The surface this antibody covers joins a helix, a short strand and neighboring loops, mixing hydrophobic side chains with charged ones. It belongs to a 4Fe-4S Mo/W bis-MGD-type domain-containing protein from the Terrabacteria group.

Target sequence: MSSNERKVTCLVCPRGCIMTVTSDLKVSGNFCARGIPYALQEVKEPKRNLTYVVKVAGKETPLPVRTDEMIAKHLIPEVVKILRQTVVQAPVAFNAVIIENVLGTGVNIISSAELK

Starting antibody Fv: VH: QVQLVQSGAEVKKPGASVKVSCKASGYTNSDLPAHWVRQAPGQGLEWMGRIIPYLGETKYAPRLQDRVTMTRDTSTSTVYMELSSLRSEDTAVYYCARRGLLGRLYWGQGTTVTVSS VL: DVVMTQSPLSLPVTLGQPASISCKSSQSLLSSNGKTLLNWFQQRPGQSPRRLIYEASKRVSGVPDRFSGSGSGTDFTLKISRVEAEDVGVYYCMQELQFPHTFGQGTRLEIK

Structure prediction before any mutation:
């Protein structure tokens, strides 16, 4: 979109509402109130949750991980590069912080499973 | 096993520069941040700055910002700290520390820099 | 800069007894993400520092469970439930909410 209006697909729920955000930050097209703050965040600085896997030493089955907060979309390729290089060793507790403050973002990479 | 090995002790005159190296071995993620911390004799710890090696992005303590430069060589898993315009109060042990996984920090053995006339 | 103030600066303790070290920051260490960015370090005589605690209360993997951290906002505490001989050294708190990162003055723990 190259106009003063931006279209944003709501990712809050499976409905996928197509919203419009004007240059004066008015939001329309949302089905529920949760769409408004989502659309405003998207036009300012797009952020996403990230789920991925990391290697486990001595095993073929990887460990699932996720970000504990949303992270800037443009940093995700760099975070994925870090995660592709990461190898953990057992044990790892559920929700353990695998990588603290990834790329200086204040976001942790945490385990989505227990590794005994 | 992760090891951080720093370059050897240095004796410098005021006004000179020093460049300390910190090489990681056994380290599987060279993109994680590296920090430099110094400790003057009998004193506490002072954070000097950090570098994110993949990005080359640096942050420095404002007291040192005009005299410190941090660089890296990702092909050798080595980070560097250079301090210019040395003064007697820069006499200290200089540590590198690198973030690991699960909250770990790996520390080098320290590099003694002595600044004397 | 955020000023970190530790007390006591010298802490003689009898083996097997608990120890408690206070750290106060000149401003809240709560980040916008809800994380409290306070660390505790131990430095044994003649050695490099070692991180014990991060995010105020999270113990680094491999640190004995007799070490615990607590606190929020501006007031933080490191506790050792039963002091052992190898716990001798200087303990530092450090904030990493803002650059520059800053340390407390250190607390020297000694066995009586």
């Amino acid at each position: 979109m190259s106009s003063n209006e931006r279209k944003v697909t709501c990712l809050v729920c499976p409905r996928g509402c197509i919203m419009t955000v004007t240059s004066d930050l008015k939001v329309s097209g949302n089905f529920c109130a949760r769409g408004i703050p989502y659309a405003l965040q998207e036009v300012k600085e797009p952020k996403r949750n990230l789920t991925y896997v990391v290697k486990v030493a001595g095993k073929e089955t990887p460990l699932p991980v996720r970000t504990d907060e949303m992270i800037a979309k443009h940093l995700i390729p760099e975070v994925v590069k870090i995660l592709r290089q990461t190898v953990v060793q057992a044990p790892v507790a559920f929700n353990a912080v695998i990588i603290e403050n990834v790329l200086g973002t204040g976001v942790n990479i945490i385990s989505s499973a227990e590794l005994k | 096993q992760v090891q951080l090995v720093q370059s050897g002790a240095e004796v410098k005159k005021p006004g000179a520069s020093v460049k300390v190296s910190c090489k990681a071995s056994g380290y599987t993620n060279s993109d994680l941040p590296a920090h430099w911390v110094r400790q003057a004799p009998g004193q506490g710890l002072e954070w000097m700055g950090r570098i994110i090696p993949y990005l080359g992005e640096t942050k420095y303590a404002p007291r040192l910002q005009d005299r410190v430069t941090m660089t890296r060589d990702t092909s050798t898993s080595t980070v560097y700290m250079e301090l210019s315009s040395l003064r007697s109060e820069d006499t200290a042990v200089y540590y590198c520390a690198r973030r690991g996984l699960l909250g770990r920090l790996y520390w080098g053995q320290g590099t003694t820099v002595t600044v004397s006339s | 800069d955020v000023v970190m103030t530790q007390s006591p600066l010298s802490l003689p303790v009898t083996l097997g007894q608990p120890a408690s070290i206070s750290c106060k920051s000149s401003q809240s260490l709560l980040s916008s993400n809800g994380k409290t960015l306070l660390n505790w370090f131990q430095q044994r005589p003649g050695q490099s520092p070692r991180r014990l605690i991060y995010e105020a209360s999270k113990r680094v993997s491999g640190v004995p469970d007799r070490f615990s951290g607590s606190g929020s906002g501006t007031d933080f505490t490191l506790k050792i439930s039963r002091v052992e001989a190898e716990d001798v050294g200087v303990y530092y708190c450090m904030q990493e909410l803002q650059f520059p990162h800053t340390f407390g003055q250190g607390t020297r723990l000694e066995i009586k």

All structures and outcomes here are computed, and no effect on binding has been measured. Numbering is sequential along each chain. Antibody residues are marked heavy or light; unmarked residues belong to the target.

Q: Heavy Tyr54 in CDR-H2 rests against the helix at Glu78 and Lys81. Heavy Leu102 in CDR-H3 touches Ile98 and makes backbone hydrogen bonds with it and Val97. What happens with heavy Y54F and L102V together?

A: The mutant is far inferior to the start by the score, and no reliable pose emerges. The lost hydroxyl may matter, or branched valine may disturb the backbone pairing.

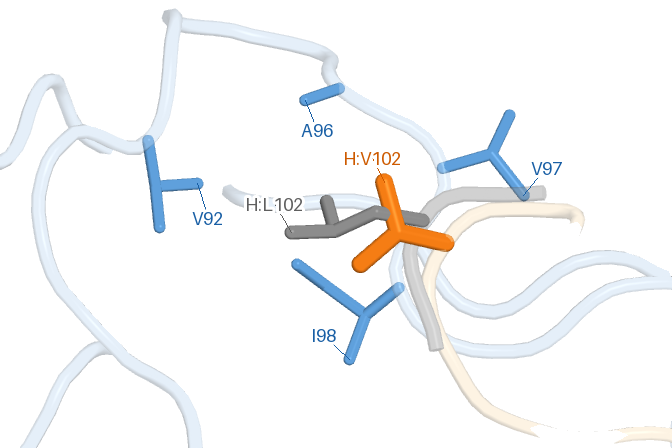
Heavy L102V near Val97 and Ile98, with the old side chain gray, the new one orange and target residues blue. Dashes in these pictures mark polar contacts in a single prediction; the text goes by what most predictions agree on, which may be fewer bonds.

Q: Heavy Ser30 has no steady contact, light Asn33 touches Glu69 and hydrogen-bonds to the Gly106 backbone, and light Glu96 lies near Glu100. What about heavy S30D with light N33D and E96V?

A: By the score, this is far inferior, and its placement is uncertain. Aspartate beside Glu69 could be repelled, though that replacement is not isolated.

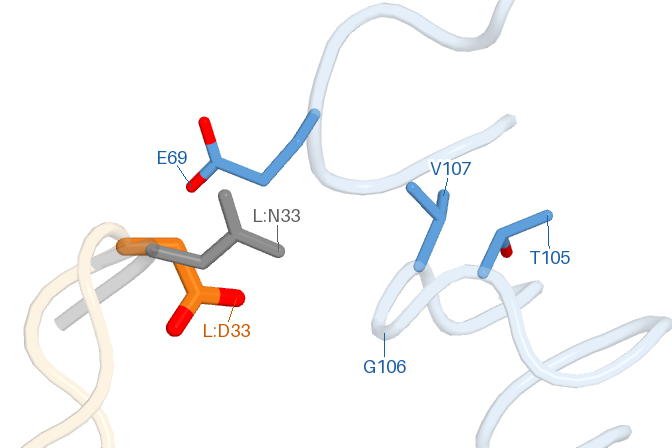
Light N33D, overlaid on the earlier pose, near Glu69 and Gly106.

Q: Heavy Leu101 in CDR-H3 nestles among Thr86, Val88, Ile98 and Ile99. How does heavy L101D fare?

A: It is far inferior by the score, with no dependable pose. This largely hydrophobic patch probably cannot repay the cost of stripping water from a carboxylate.

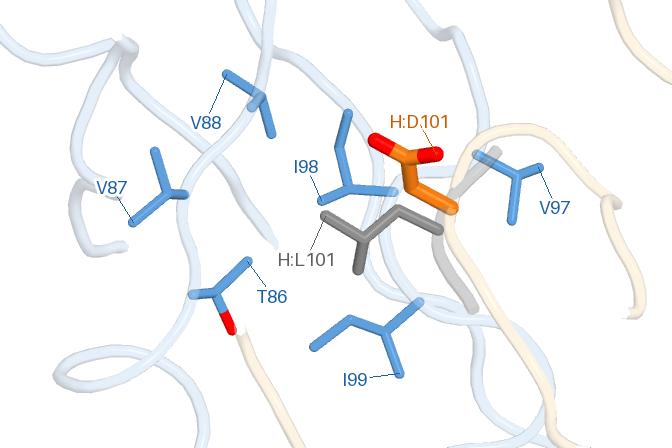
Heavy L101D among Thr86, Val88, Ile98 and Ile99.

Q: Heavy Asn29 in CDR-H1 hydrogen-bonds to Thr86 and the Ile82 backbone, while heavy Leu102 pairs with Val97 and Ile98. Light Lys35 in CDR-L1 forms a salt bridge with Asp68 and bonds to the Gly106 backbone. What follows from heavy N29L and L102G with light K35R?

A: The result is inferior by the score. Heavy Leu29 has no steady contact, heavy Gly102 keeps only the Ile98 backbone bond, and light Arg35 holds Gly106 but not Asp68. Any of these losses could contribute.

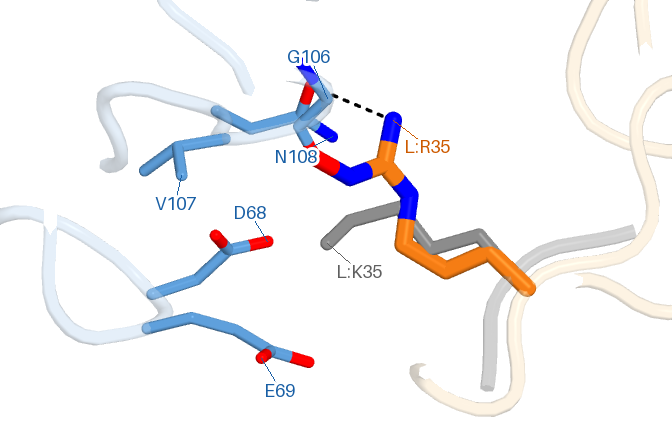
Light K35R near Asp68, Gly106 and Asn108.

Q: Suppose only light Lys35, the partner of Asp68 and Gly106, changes. What does light K35N do?

A: It leaves the mutant far inferior by the score and without a convincing pose. Short, neutral asparagine cannot form the salt bridge, suggesting that reach and charge matter here.

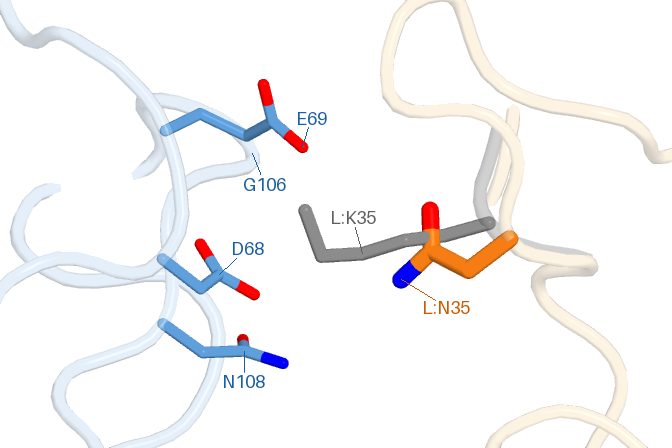
Light K35N, overlaid on the earlier pose, near Asp68 and Gly106.

Q: Return to heavy Leu101, against Thr86, Val88, Ile98 and Ile99. What do you expect from heavy L101V?

A: This mutant is superior by the score and becomes the best design so far. Valine retains only the Ile98 contact, while heavy Asp31 gains a salt bridge to Lys81. A smaller hydrophobe may let the loops settle better, but the contacts alone do not explain the gain.

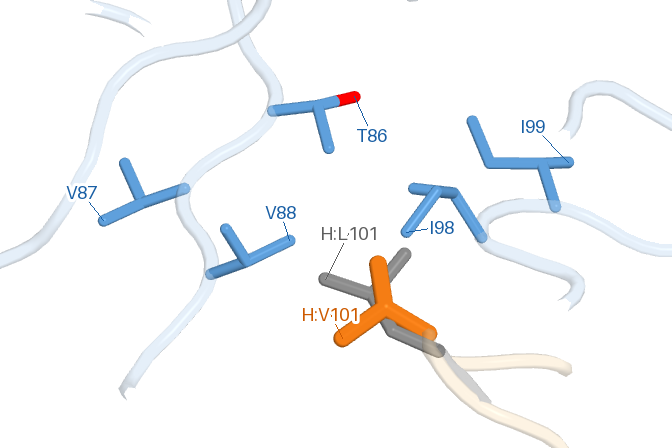
Heavy L101V among Thr86, Val88, Ile98 and Ile99.

Q: Heavy Arg99 in CDR-H3 forms a salt bridge with Glu100, light Asn33 meets Glu69 and Gly106, and light Glu55, near Glu100, hydrogen-bonds to Asn108. How about heavy R99L with light N33S and E55P?

A: Against the best design so far, it is inferior by the score. Leucine lies against Glu100, serine bonds to Glu69, and proline finds no steady partner. Losing the bridge and the bonds to Gly106 and Asn108 may outweigh these new contacts.

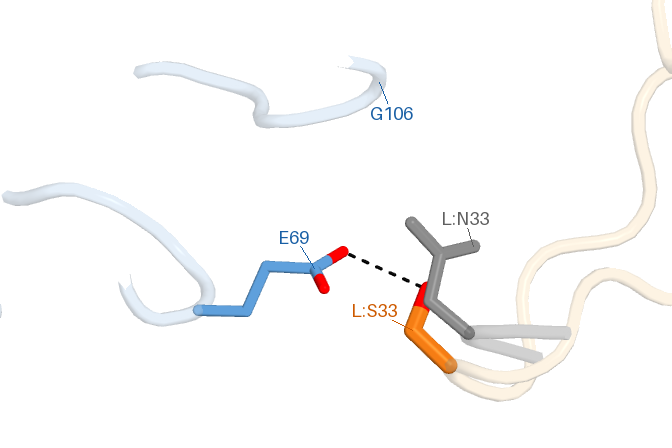
Light N33S beside Glu69 and Gly106.

Q: Light Glu96 in CDR-L3 sits near the like charge of Glu100. What does light E96S change?

A: By the score, the two designs are about level, so the replacement is not kept. Serine makes no steady contact. Heavy Tyr54 and heavy Arg99 gain hydrogen bonds, while the Lys81 salt bridge disappears. Perhaps these shifts cancel, or the repulsion is mild.

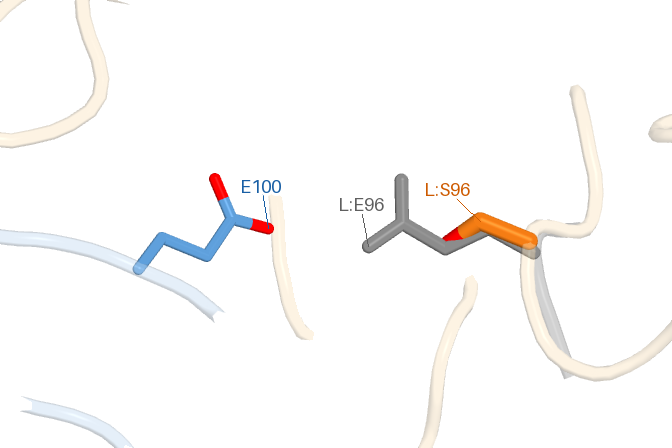
Light E96S near Glu100.

Q: Heavy Leu55 grazes Leu103, heavy Arg99 pairs with Glu100, and light Tyr54, in the framework, covers Val97 and Glu100. Where do heavy L55V and R99K with light Y54Q land?

A: They prove inferior by the score. Valine brushes Glu78, lysine keeps the Glu100 bridge, and glutamine hydrogen-bonds to Glu100. Lost aromatic packing is one plausible cost.

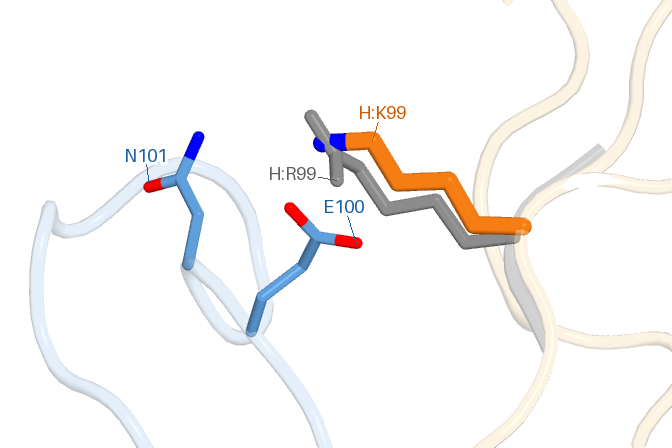
Heavy R99K near Glu100 and Asn101.

Q: Heavy Gly56 has no steady contact, heavy Arg99 bridges to Glu100, and light Glu96 lies near that same acid. What of heavy G56D and R99H with light E96S?

A: The combination is superior by the score, and all three replacements carry forward. Histidine only skims Glu100, aspartate and serine lack steady partners, and heavy Tyr54 gains a hydrogen bond to Glu78 as the Lys81 bridge goes. Arginine may be dispensable once light Glu96 is gone, but no single replacement can take credit.

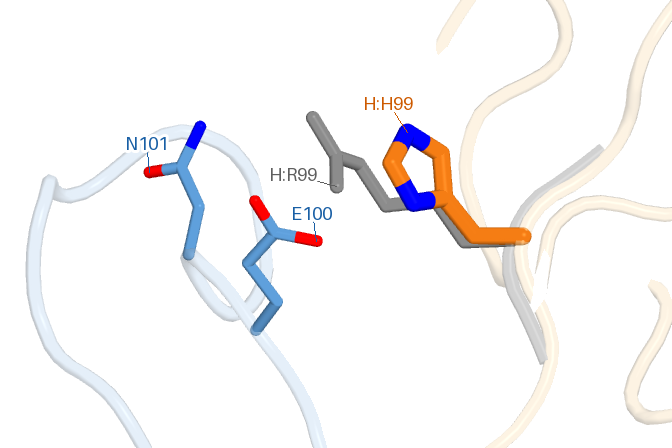
Heavy R99H near Glu100 and Asn101.

Q: With heavy His99 just reaching Glu100, what comes of heavy H99E?

A: The mutant is inferior by the score. Glutamate also grazes Glu100, and light Tyr54 loses its packing there. Repulsion between the acids is a likely cause.

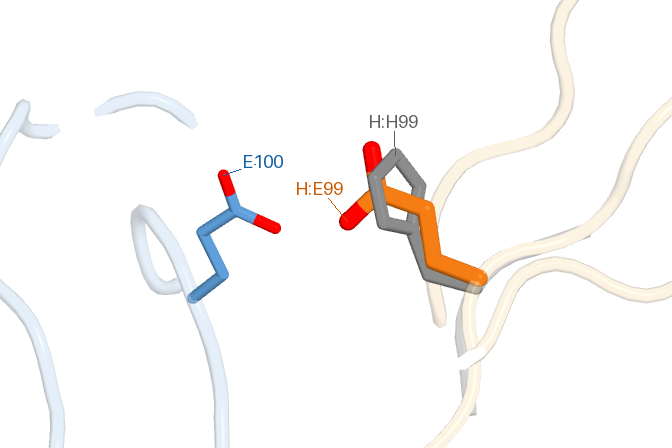
Heavy H99E near Glu100.

Q: Heavy Ile52 touches Leu103, heavy Tyr54 leans on and bonds to Glu78, and light Tyr54 covers Val97 and Glu100. How do heavy I52P and Y54R with light Y54N compare?

A: By the score, they are far inferior. Proline loses Leu103, arginine bridges to Glu78 but approaches positive Lys81, and asparagine hydrogen-bonds to Glu100. The new polar contacts apparently cannot replace the lost packing.

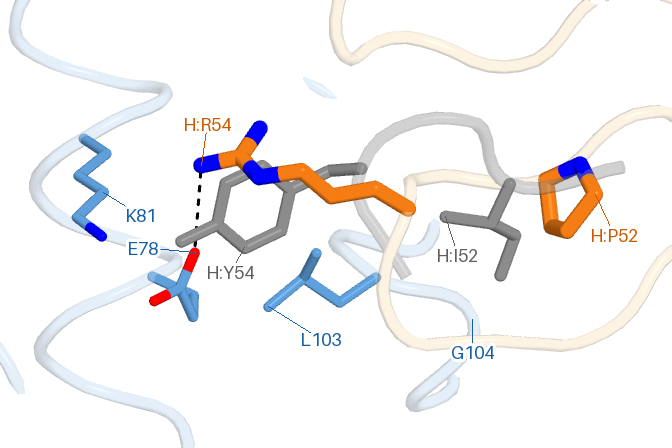
Heavy Y54R and I52P near Glu78, Lys81 and Leu103.

Q: Heavy Leu55 rests on Leu103, light Asn33 meets Glu69 and Gly106, and light Lys35 engages Asp68, Gly106 and Asn108. What happens with heavy L55V plus light N33T and K35L?

A: This set is inferior by the score. Threonine preserves its predecessor's contacts, but valine and leucine only brush their partners. Losing lysine's salt bridge and hydrogen bond probably contributes, consistent with light K35N.

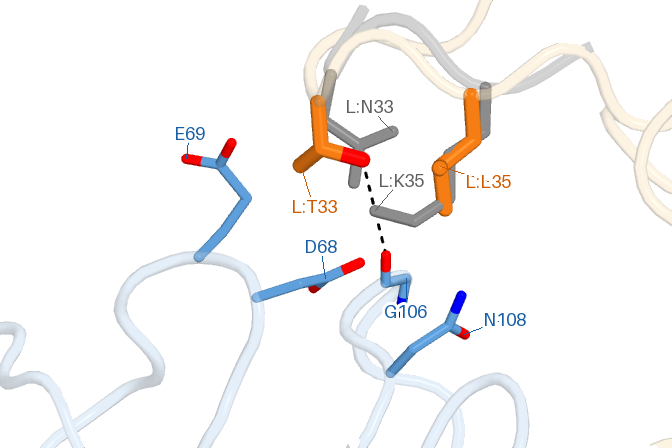
Light K35L and N33T near Asp68, Glu69 and Gly106.

Q: Heavy Tyr27 has no steady contact, while heavy Tyr54 touches and bonds to Glu78. What about heavy Y27L and Y54L?

A: Superior by the score, this mutant becomes the best design so far. Heavy Leu27 still lacks a partner, but heavy Leu54 fits against Glu78, Lys81, Ile82 and Leu103. Heavy Thr28, heavy Leu32 and heavy Leu55 gain contacts with Val87, Ile82 and Glu78, respectively. Broader nonpolar packing probably helps, although either replacement could contribute.

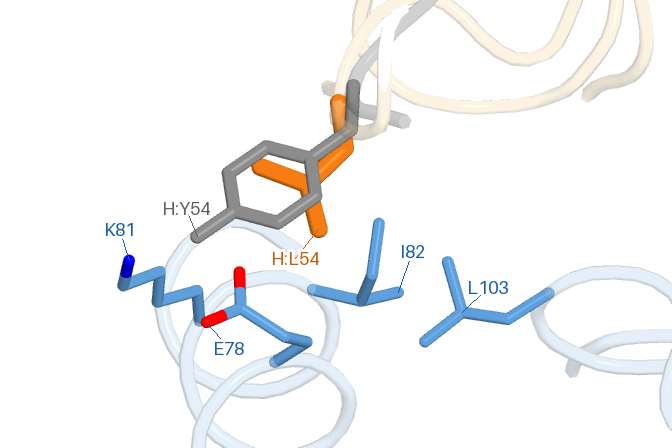
Heavy Y54L among Glu78, Lys81, Ile82 and Leu103.

Q: Heavy Ile52 touches Leu103, heavy Leu55 touches Leu103 and Glu78, and light Lys35 engages Asp68, Gly106 and Asn108. How do heavy I52V and L55T with light K35R fare?

A: They come out inferior by the score. Arginine keeps lysine's contacts, but valine and threonine scarcely reach Leu103, and heavy Leu54 loses Lys81. The shorter side chains seem to loosen this cluster.

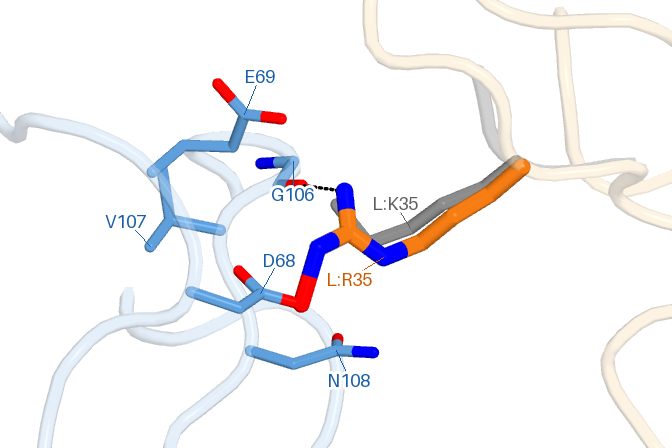
Light K35R near Asp68, Gly106 and Asn108.

The best design overall carries heavy Y27L, Y54L, G56D, R99H and L101V with light E96S. It is far superior to the start by the score, and its interface is predicted with confidence.

Final sequence: VH: QVQLVQSGAEVKKPGASVKVSCKASGLTNSDLPAHWVRQAPGQGLEWMGRIIPLLDETKYAPRLQDRVTMTRDTSTSTVYMELSSLRSEDTAVYYCARHGVLGRLYWGQGTTVTVSS VL: DVVMTQSPLSLPVTLGQPASISCKSSQSLLSSNGKTLLNWFQQRPGQSPRRLIYEASKRVSGVPDRFSGSGSGTDFTLKISRVEAEDVGVYYCMQSLQFPHTFGQGTRLEIK

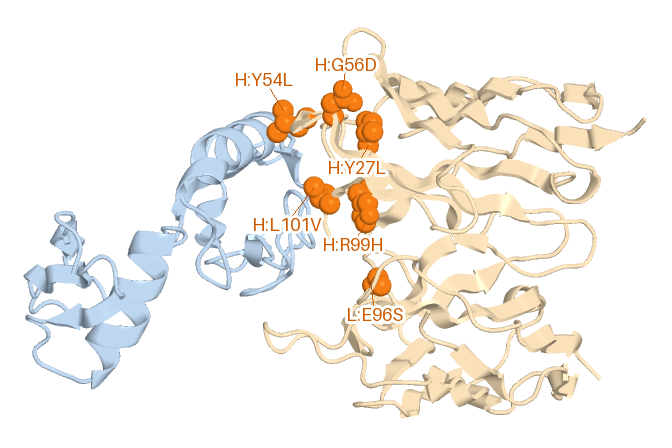
The final complex, with the target pale blue, the antibody pale orange and side chains that differ from the start as orange spheres.

Against this target, the predictions favor aliphatic side chains at heavy 52, 54 and 55, long enough to pack around Leu103 and the helix, and a compact valine at heavy 101 against Ile98. They favor keeping the hydrogen bonds of heavy Asn29 and the backbone pairing of heavy Leu102. On the light chain, the preferred model has light Lys35 bridging to Asp68, light Asn33 bonding to Gly106, light Glu55 bonding to Asn108, light Tyr54 covering Val97, and light Arg51, never varied, pairing with Glu100.

Single replacements give the clearest predicted warnings: avoid acids at heavy 99 and 101, and a short neutral side chain at light 35. Shrinking the residues around Leu103 or removing the ring of light Tyr54 also looks unfavorable, though that evidence comes only from combined replacements.